# Fitting a nanobody around a target tryptophan

A tryptophan presented its broad ring from a loop of our target, a PEGA domain-containing protein from Alcaligenaceae. Around it lay prolines, a valine and several charged side chains. Our binder was a nanobody, numbered here sequentially along its chain, as is the target. Every structure and binding change you will meet came from computation, with nothing measured at the bench.

Target sequence: MAVRVAVRPWGEVLINGRSRGVSPPLREISLAPGRYQVTVRNASAGDHSMTLTVAPDRPAVISHEFK

Starting nanobody: QVQLQESGGGLVQAGGSLRLSCVASGRTDGLDIDVWFRQAPGKERKFVAAIVLGVLVYAESVKGRFTISRDNAKNTVHLQMNSLKPEDTAVYYCHSYDLRLREQYWGKGTQVTVSS

Predicted complex (target, then binder):
Amino acid sequence: MAVRVAVRPWGEVLINGRSRGVSPPLREISLAPGRYQVTVRNASAGDHSMTLTVAPDRPAVISHEFK
Amino acid sequence: QVQLQESGGGLVQAGGSLRLSCVASGRTDGLDIDVWFRQAPGKERKFVAAIVLGVLVYAESVKGRFTISRDNAKNTVHLQMNSLKPEDTAVYYCHSYDLRLREQYWGKGTQVTVSS
Repeated sequence: MAVRVAVRPWGEVLINGRSRGVSPPLREISLAPGRYQVTVRNASAGDHSMTLTVAPDRPAVISHEFK
Repeated sequence: QVQLQESGGGLVQAGGSLRLSCVASGRTDGLDIDVWFRQAPGKERKFVAAIVLGVLVYAESVKGRFTISRDNAKNTVHLQMNSLKPEDTAVYYCHSYDLRLREQYWGKGTQVTVSS
């Protein structure tokens, strides 16, 4: 399943503790259906964490705006 | 280590332009993310513009008026500020981040004052 990623101004995206890259330019992460712990990390603003559920008929987005 | 120093601030009339520079010195290879912030008196620091792994990002309030760029040969990040408004009055800070070392750096700031 493709999960859209949009972090402003930027953030490193970690899925279950593993880095998947920095948004931008990261726009999309492929995840199997399931439940994930997501952390979005910005050096000056710190961490923002969420639980993400990925389901076949439910589009999922990782989105966050740091100040 | 890395030291950042801003310059190019000053007093300018509304509608005018300024060009800010942020010079990095010390160990400067590997700075992956460059950001300008600004802070008006009594307000929280706010994002202005960034270069993130070559991608340019702008705050909505400055899109079309400000341009961020980097001169790699001089280890300098610029902020070209056009069509300045009194609302742009703030201390402007440059910030850089090394993703590999997970180290962040800040400049001391440069004052920009836009008179009506």

At the start, the binder's Ile33, Val52 and Tyr97 gathered around that tryptophan, Trp10. The binder's CDR2 loop covered the target's Pro9, Val22, Pro24 and Pro25, while binder residues Glu44 and Arg102 paired with the target's Lys67 and Glu12, respectively. A script chose the mutations, building each mutant on the best design so far, which we will call the working design.

## 1. Binder position 59

Arginine in place of Ala59 boosted predicted affinity for the target. This CDR2 position only grazed the target's Arg8, before and after, so the contacts left the gain unexplained. Arg59 entered the working design.

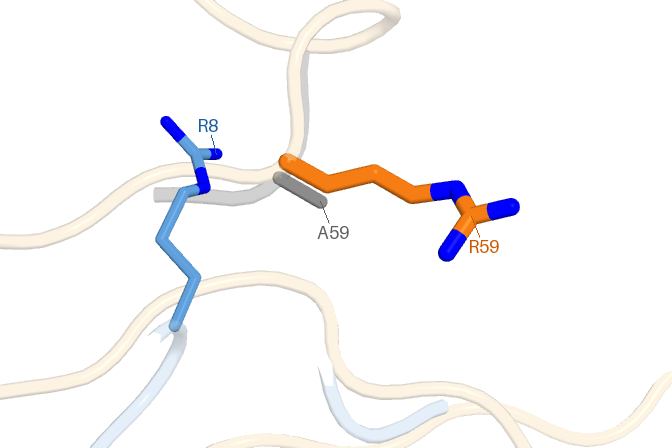
Arginine in place of Ala59 beside the target's Arg8, with the old side chain gray, the new one orange and target residues blue. Throughout, dashed lines are the polar contacts of just the one model drawn; the text follows the consensus of the predictions, so the two can differ.

## 2. Binder positions 35 and 52

According to the prediction, methionine in place of Val35 and tryptophan in place of Val52 made the binder far worse at holding the target. Val35, in CDR1, had brushed the target's Trp10, while Val52, in CDR2, had nestled against Trp10 and Pro24. No reliable pose emerged, perhaps because the larger side chains crowded that ring. We kept both valines.

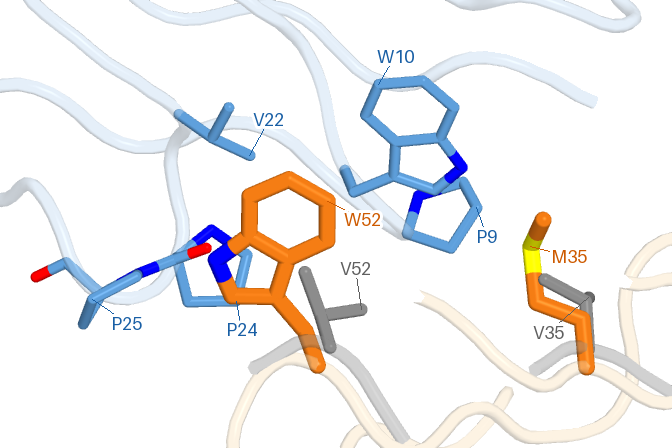
Methionine in place of Val35 and tryptophan in place of Val52, overlaid on the earlier pose near the target's Trp10 and Pro24.

## 3. Binder positions 33 and 59

With valine in place of Ile33 and alanine in place of Arg59, the complex was expected to form much less readily. The binder settled differently: position 33, in CDR1, left the target's Trp10 and merely skimmed Val22, Pro24 and Pro25, while Ala59 found no lasting contact. The working design stood.

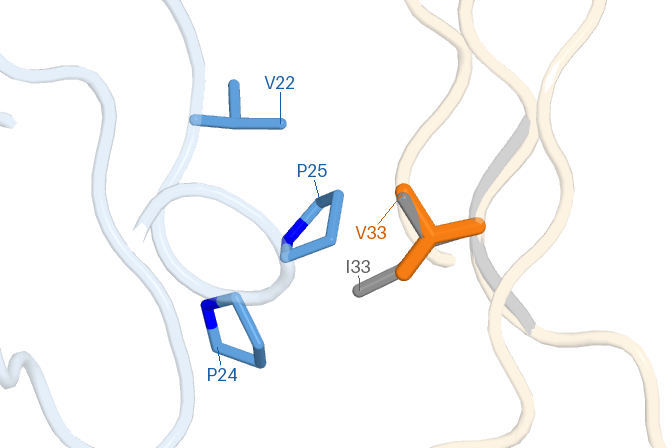
Valine in place of Ile33 near the target's Val22, Pro24 and Pro25, with the old binder overlaid on the new pose.

## 4. Binder positions 29 and 34

Serine in place of Asp29 and asparagine in place of Asp34 had the predicted consequence of strengthening binding. Neither CDR1 position touched the target consistently, before or after. Removing two negative charges may have helped indirectly, but the contacts gave no answer. Both mutations were carried forward.

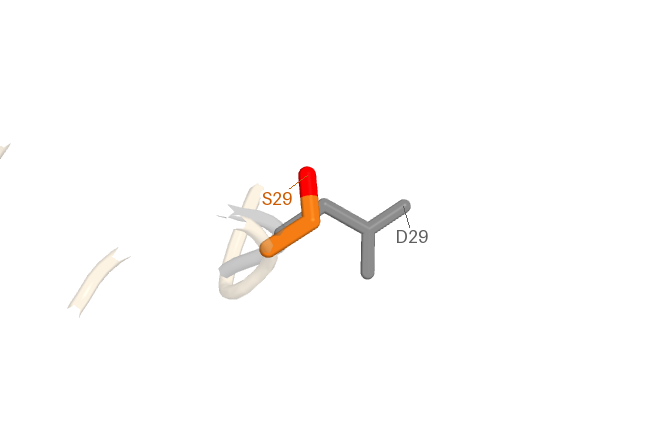
Serine in place of Asp29, with no target residue near enough to draw.

## 5. Binder positions 33 and 57

Here was the call for threonine in place of Ile33 and glycine in place of Val57: predicted binding was sharply down. Ile33 had leaned on the target's Trp10, and Val57, in CDR2, on its Arg8, Pro9 and Pro24. The mutant could not be placed with confidence, plausibly because both mutations stripped away hydrophobic surface. We discarded it.

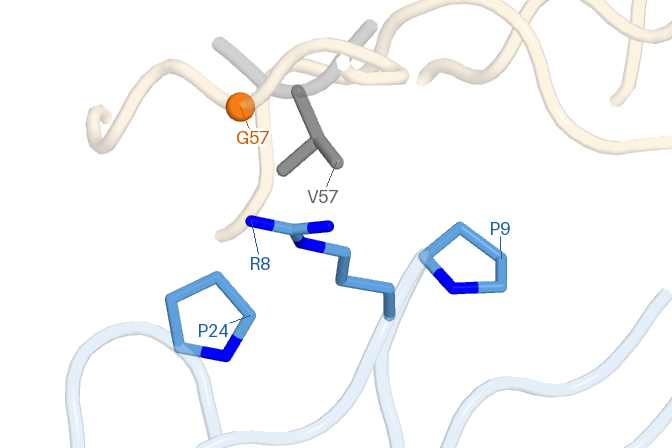
Glycine in place of Val57 beside the target's Arg8, Pro9 and Pro24.

## 6. Binder positions 52 and 53

Methionine in place of Val52 and phenylalanine in place of Leu53 severely compromised predicted affinity. These CDR2 neighbors had covered a continuous patch, Val52 on the target's Trp10 and Pro24, Leu53 on its Val22 and Pro25. With no dependable pose, we could not tell which mutation was responsible, and neither was retained.

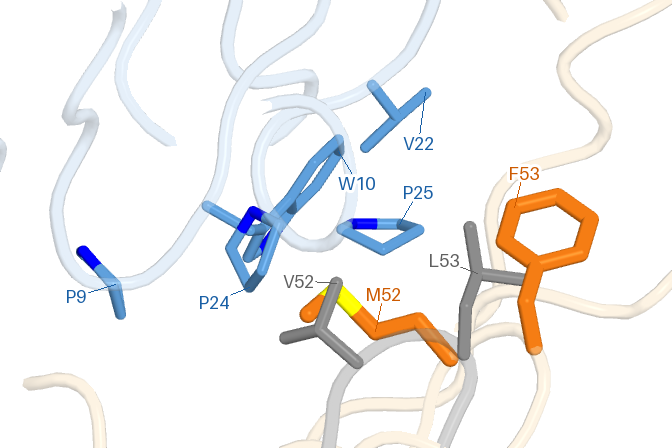
Methionine in place of Val52 and phenylalanine in place of Leu53 near the target's Trp10, Val22, Pro24 and Pro25.

## 7. Binder positions 55 and 102

Isoleucine in place of Val55 and leucine in place of Arg102 left the modelled binder much worse at holding the target. Position 55, in CDR2, still rested on the target's Pro24 and Pro25. In CDR3, however, uncharged leucine could not reproduce arginine's salt bridge to the target's Glu12, the likelier cause. The binder's Phe47 newly reached the target's Arg8 and Glu65, but that did not compensate, and we moved on without this pair.

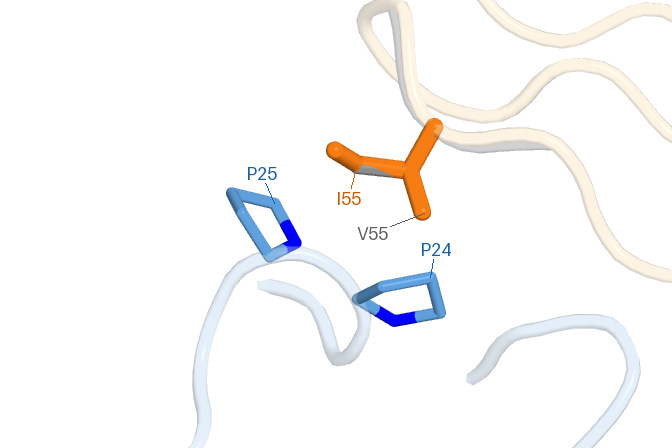
Isoleucine in place of Val55 beside the target's Pro24 and Pro25.

## 8. Binder positions 33 and 52

Given serine in place of Ile33 and leucine in place of Val52, the complex was predicted to form far less readily. Both original residues had pressed on the target's Trp10, and the mutant had no convincing pose. Serine is small and polar, and leucine branches farther from the backbone than valine, so either could have spoiled the fit. Neither was kept.

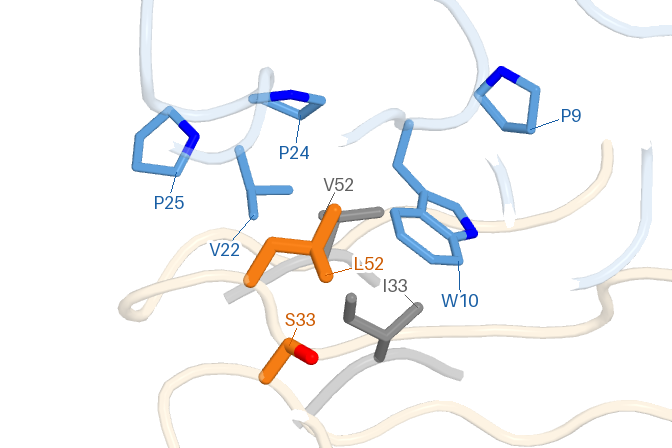
Serine in place of Ile33 and leucine in place of Val52 near the target's Trp10 and Pro24.

## 9. Binder position 33

The computed consequence of valine in place of Ile33, this time alone, was greatly weakened binding. Valine still met the target's Trp10, and the binder's Leu99 joined it there. Notice that the contact survived, yet removing a single carbon was costly. Isoleucine's extra reach probably filled the space beside the ring more completely. Ile33 stayed.

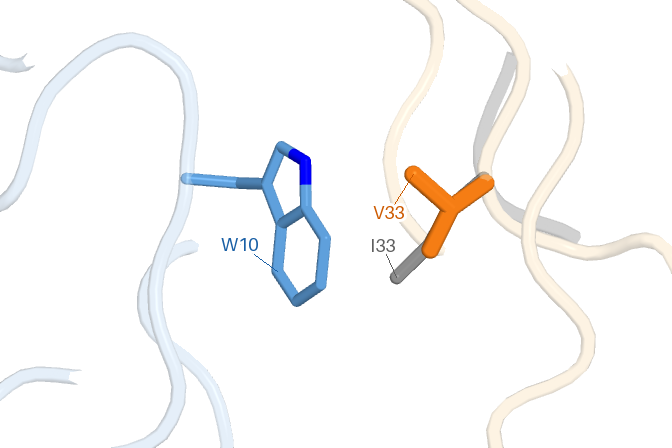
Valine in place of Ile33 beside the target's Trp10.

## 10. Binder positions 50 and 53

For arginine in place of Ala50 and tyrosine in place of Leu53, the predicted call was a steep fall in binding. Ala50, in CDR2, had lightly touched the target's Pro9, and Leu53 had covered its Val22 and Pro25. No trustworthy pose remained. A long, charged arginine may have lacked room, though tyrosine could also have contributed. We dropped both.

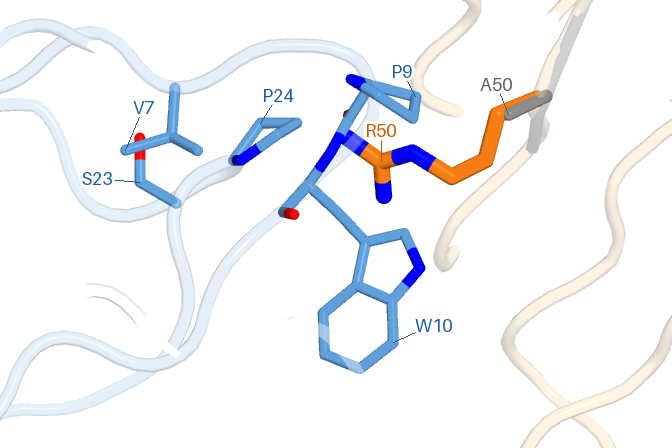
Arginine in place of Ala50, overlaid on the earlier pose near the target's Pro9, Trp10 and Pro24.

## 11. Binder positions 53 and 58

Phenylalanine in place of Leu53 and histidine in place of Tyr58 raised predicted affinity. Phe53 kept the contacts with the target's Val22 and Pro25, nonpolar partners well suited to an aromatic face. His58, also in CDR2, preserved the backbone hydrogen bond to the target's Arg8. Meanwhile, the binder's framework residue Phe47 gained packing against the target's Arg8, Glu65 and Phe66.

Neither mutation could claim sole credit, but phenylalanine was evidently acceptable here, which cast suspicion on Met52 in mutant 6. This became the working design.

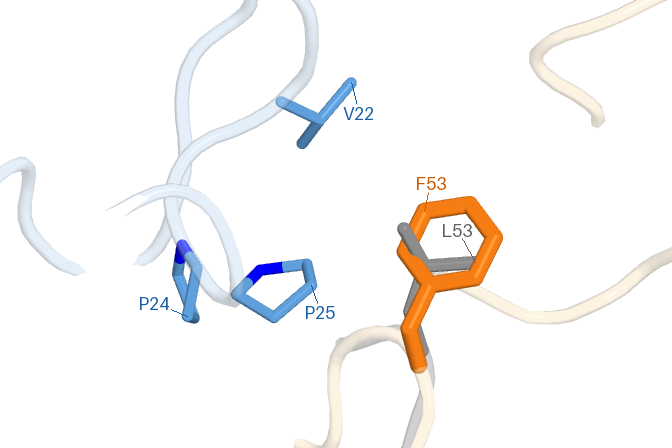
Phenylalanine in place of Leu53 beside the target's Val22, Pro24 and Pro25.

## 12. Binder positions 53 and 57

By the prediction, tryptophan in place of Phe53 and leucine in place of Val57 made the binder far poorer at holding the target. Phe53 had lain on the target's Val22 and Pro25, and Val57 on its Arg8, Pro9 and Pro24. The pose became uncertain, suggesting that at least one site could not take the added bulk. Both were set aside.

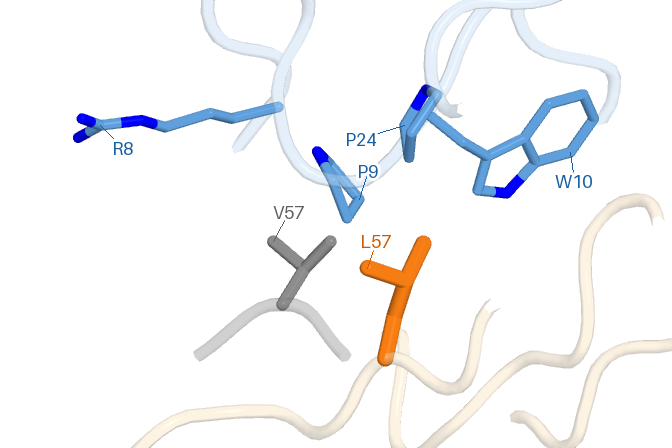
Leucine in place of Val57 near the target's Arg8, Pro9, Trp10 and Pro24.

## 13. Binder positions 35 and 50

With tyrosine in place of Val35 and glycine in place of Ala50, the modelled complex formed much less readily. The original residues had only skirted the target's Trp10 and Pro9, respectively, yet the mutant found no credible pose. Tyrosine may have crowded the interface, or glycine loosened the binder's backbone. The working design was unchanged.

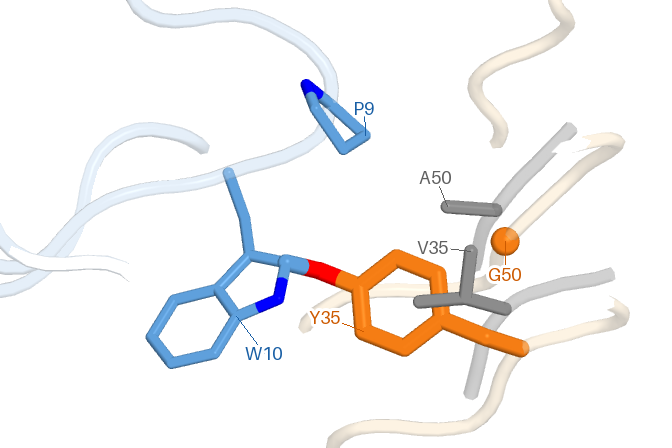
Tyrosine in place of Val35 and glycine in place of Ala50 near the target's Pro9 and Trp10.

## 14. Binder positions 52 and 59

Methionine in place of Val52 and isoleucine in place of Arg59 resulted in much weaker predicted binding. By now, the working design's Arg59 formed a salt bridge with the target's Glu65, which isoleucine could not supply. Methionine also put a longer chain where valine had fitted against the target's Trp10 and Pro24. No firm pose emerged, and we kept neither mutation.

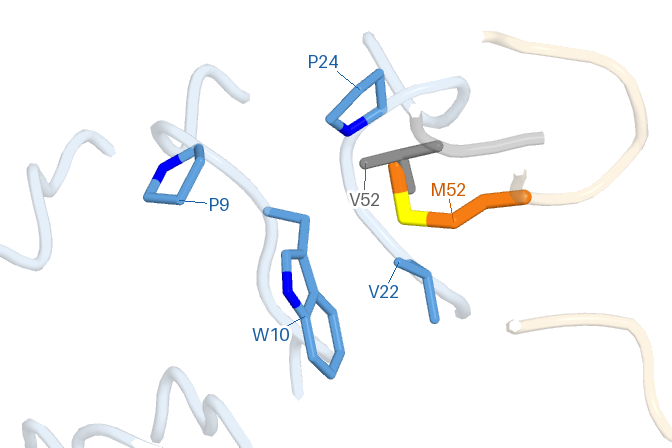
Methionine in place of Val52 near the target's Pro9, Trp10, Val22 and Pro24.

## 15. Binder positions 52 and 102

The call for leucine in place of Val52 and histidine in place of Arg102 was a large drop in expected binding. Again the binder could not be positioned reliably. Leucine may have disturbed packing on the target's Trp10 and Pro24, while histidine, short and mostly neutral, was a poor substitute in the salt bridge to its Glu12. The pair went no further.

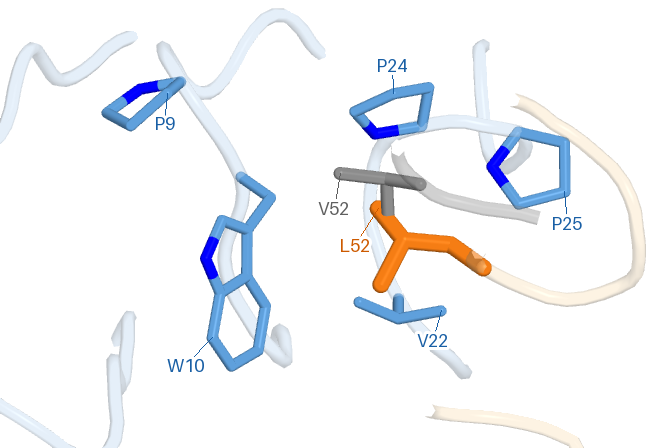
Leucine in place of Val52 near the target's Trp10, Pro24 and Pro25.

## 16. Binder positions 52 and 53

Isoleucine in place of Val52 and lysine in place of Phe53 cut predicted affinity heavily. Isoleucine, branched like valine, retained the target's Trp10 and Pro24. Lysine kept its Pro25 but lost Val22, suggesting that charge suited this nonpolar patch poorly. The binder's Phe47 also let go of the target's Arg8, Glu65 and Phe66, and the binder's Arg102 came near the similarly charged target residue Arg41. We retained Val52 and Phe53.

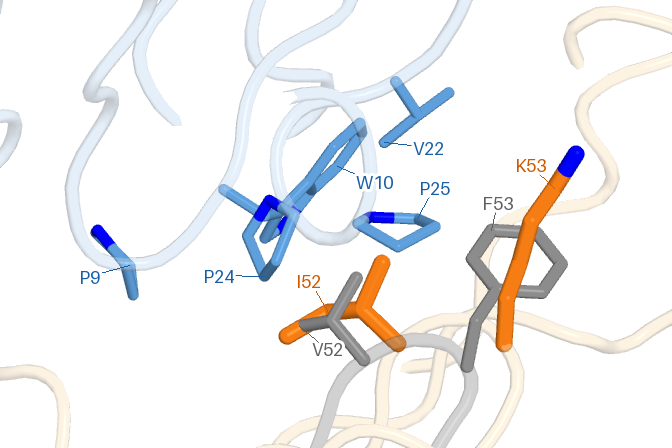
Isoleucine in place of Val52 and lysine in place of Phe53 near the target's Trp10, Val22, Pro24 and Pro25.

## 17. Binder positions 59 and 104

According to the prediction, alanine in place of Arg59 and histidine in place of Gln104 left the binder far less able to hold the target. Alanine gave up the salt bridge to the target's Glu65. His104, in CDR3, still touched the target's Ala43 but lacked glutamine's hydrogen bond to its backbone.

The damage seemed to spread: the binder's Glu44 lost the target's Lys67, the binder's Phe47 lost the target's Arg8 and Glu65, and the binder's Arg102 approached the target's Arg41. Neither mutation was adopted.

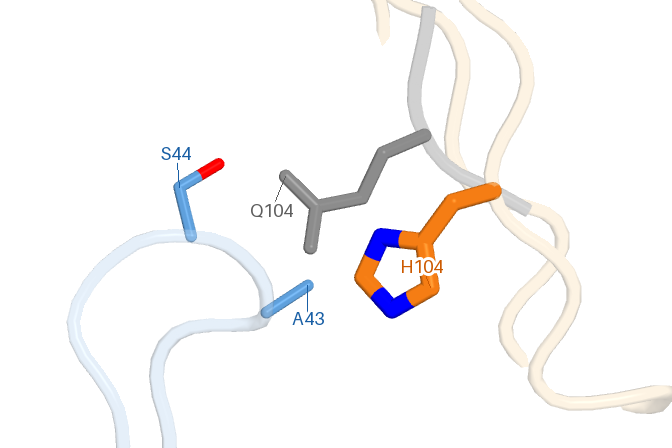
Histidine in place of Gln104 beside the target's Ala43 and Ser44.

## 18. Binder positions 35 and 53

With tryptophan in place of Val35 and valine in place of Phe53, the complex was computed to form far less readily. No clear pose was found. Tryptophan added bulk beside the target's Trp10, while valine offered less surface to its Val22 and Pro25, and either might have mattered. The working design remained.

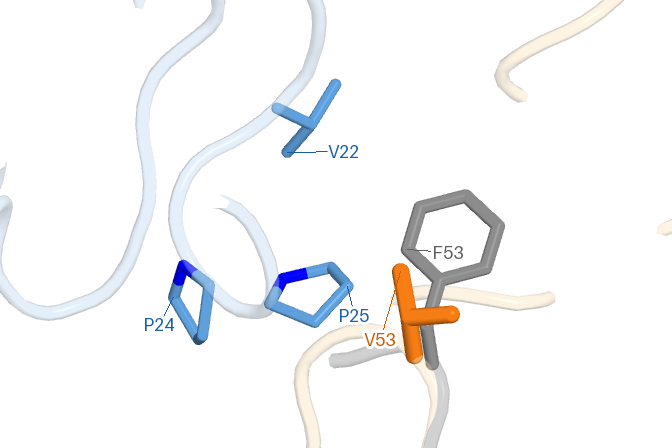
Valine in place of Phe53, overlaid on the earlier pose near the target's Val22, Pro24 and Pro25.

## 19. Binder positions 58 and 59

The predicted consequence of tyrosine in place of His58 and alanine in place of Arg59, both starting residues, was weakened binding. The backbone hydrogen bond from position 58 to the target's Arg8 survived. Ala59, however, only brushed Arg8, and the salt bridge to the target's Glu65 was gone. The binder's Phe47 lost the target's Arg8, Glu65 and Phe66, and the binder's Lys63 drew near Arg8, positive against positive. We kept His58 and Arg59.

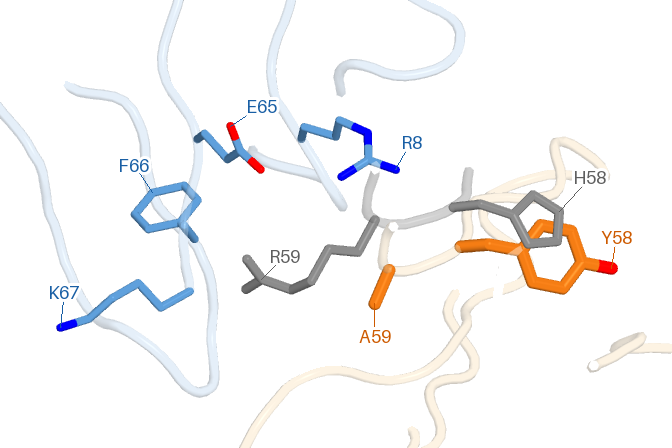
Tyrosine in place of His58 and alanine in place of Arg59 near the target's Arg8, Glu65, Phe66 and Lys67.

## What the predictions favored

The best design overall was mutant 11, carrying Ser29, Asn34, Phe53, His58 and Arg59. Its interface was confidently modelled, and it was predicted to bind far better than the starting nanobody.

Final nanobody: QVQLQESGGGLVQAGGSLRLSCVASGRTSGLDINVWFRQAPGKERKFVAAIVFGVLVHRESVKGRFTISRDNAKNTVHLQMNSLKPEDTAVYYCHSYDLRLREQYWGKGTQVTVSS

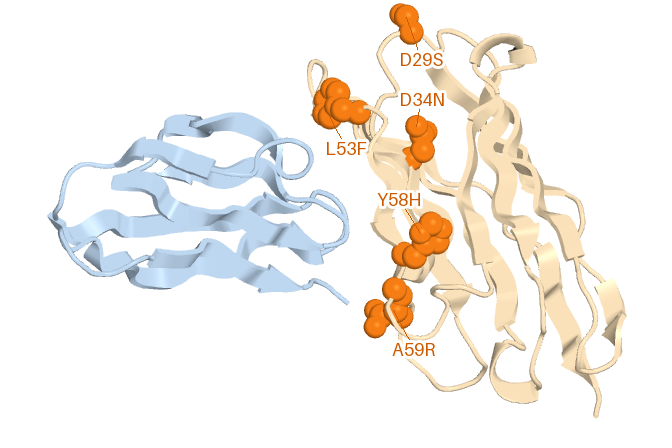
The whole final complex, with the target pale blue, the binder pale orange and side chains that differ from the start as orange spheres.

So what did this target want? At the center, the predictions favored closely fitted hydrophobic side chains: the binder's Ile33, Val52 and Tyr97 around the target's Trp10. Across the target's valine and prolines, they favored the binder's Phe53, Val55, Val57 and Leu99, with its Phe47 covering the target's Arg8, Pro9 and Glu65 through Lys67.

At the rim, they favored complementary charges, pairing binder Arg102 with target Glu12, binder Arg59 with target Glu65, and binder Glu44 with target Lys67. Hydrogen bonds ran from the binder's His58 backbone to the target's Arg8, and from the binder's Gln104 to the target's Ala43 backbone, near where the binder's Trp106 rested on the target's Ser44. Neutral residues at binder positions 29 and 34 were preferred as a pair.

The clearest thing to avoid was shortening the binder's Ile33, the only loss traced to a single mutation. Paired mutations also argued, less directly, against enlarging binder positions 35 or 52, resizing 50 or 57, putting a charge at 53, or giving up the arginines at 59 and 102.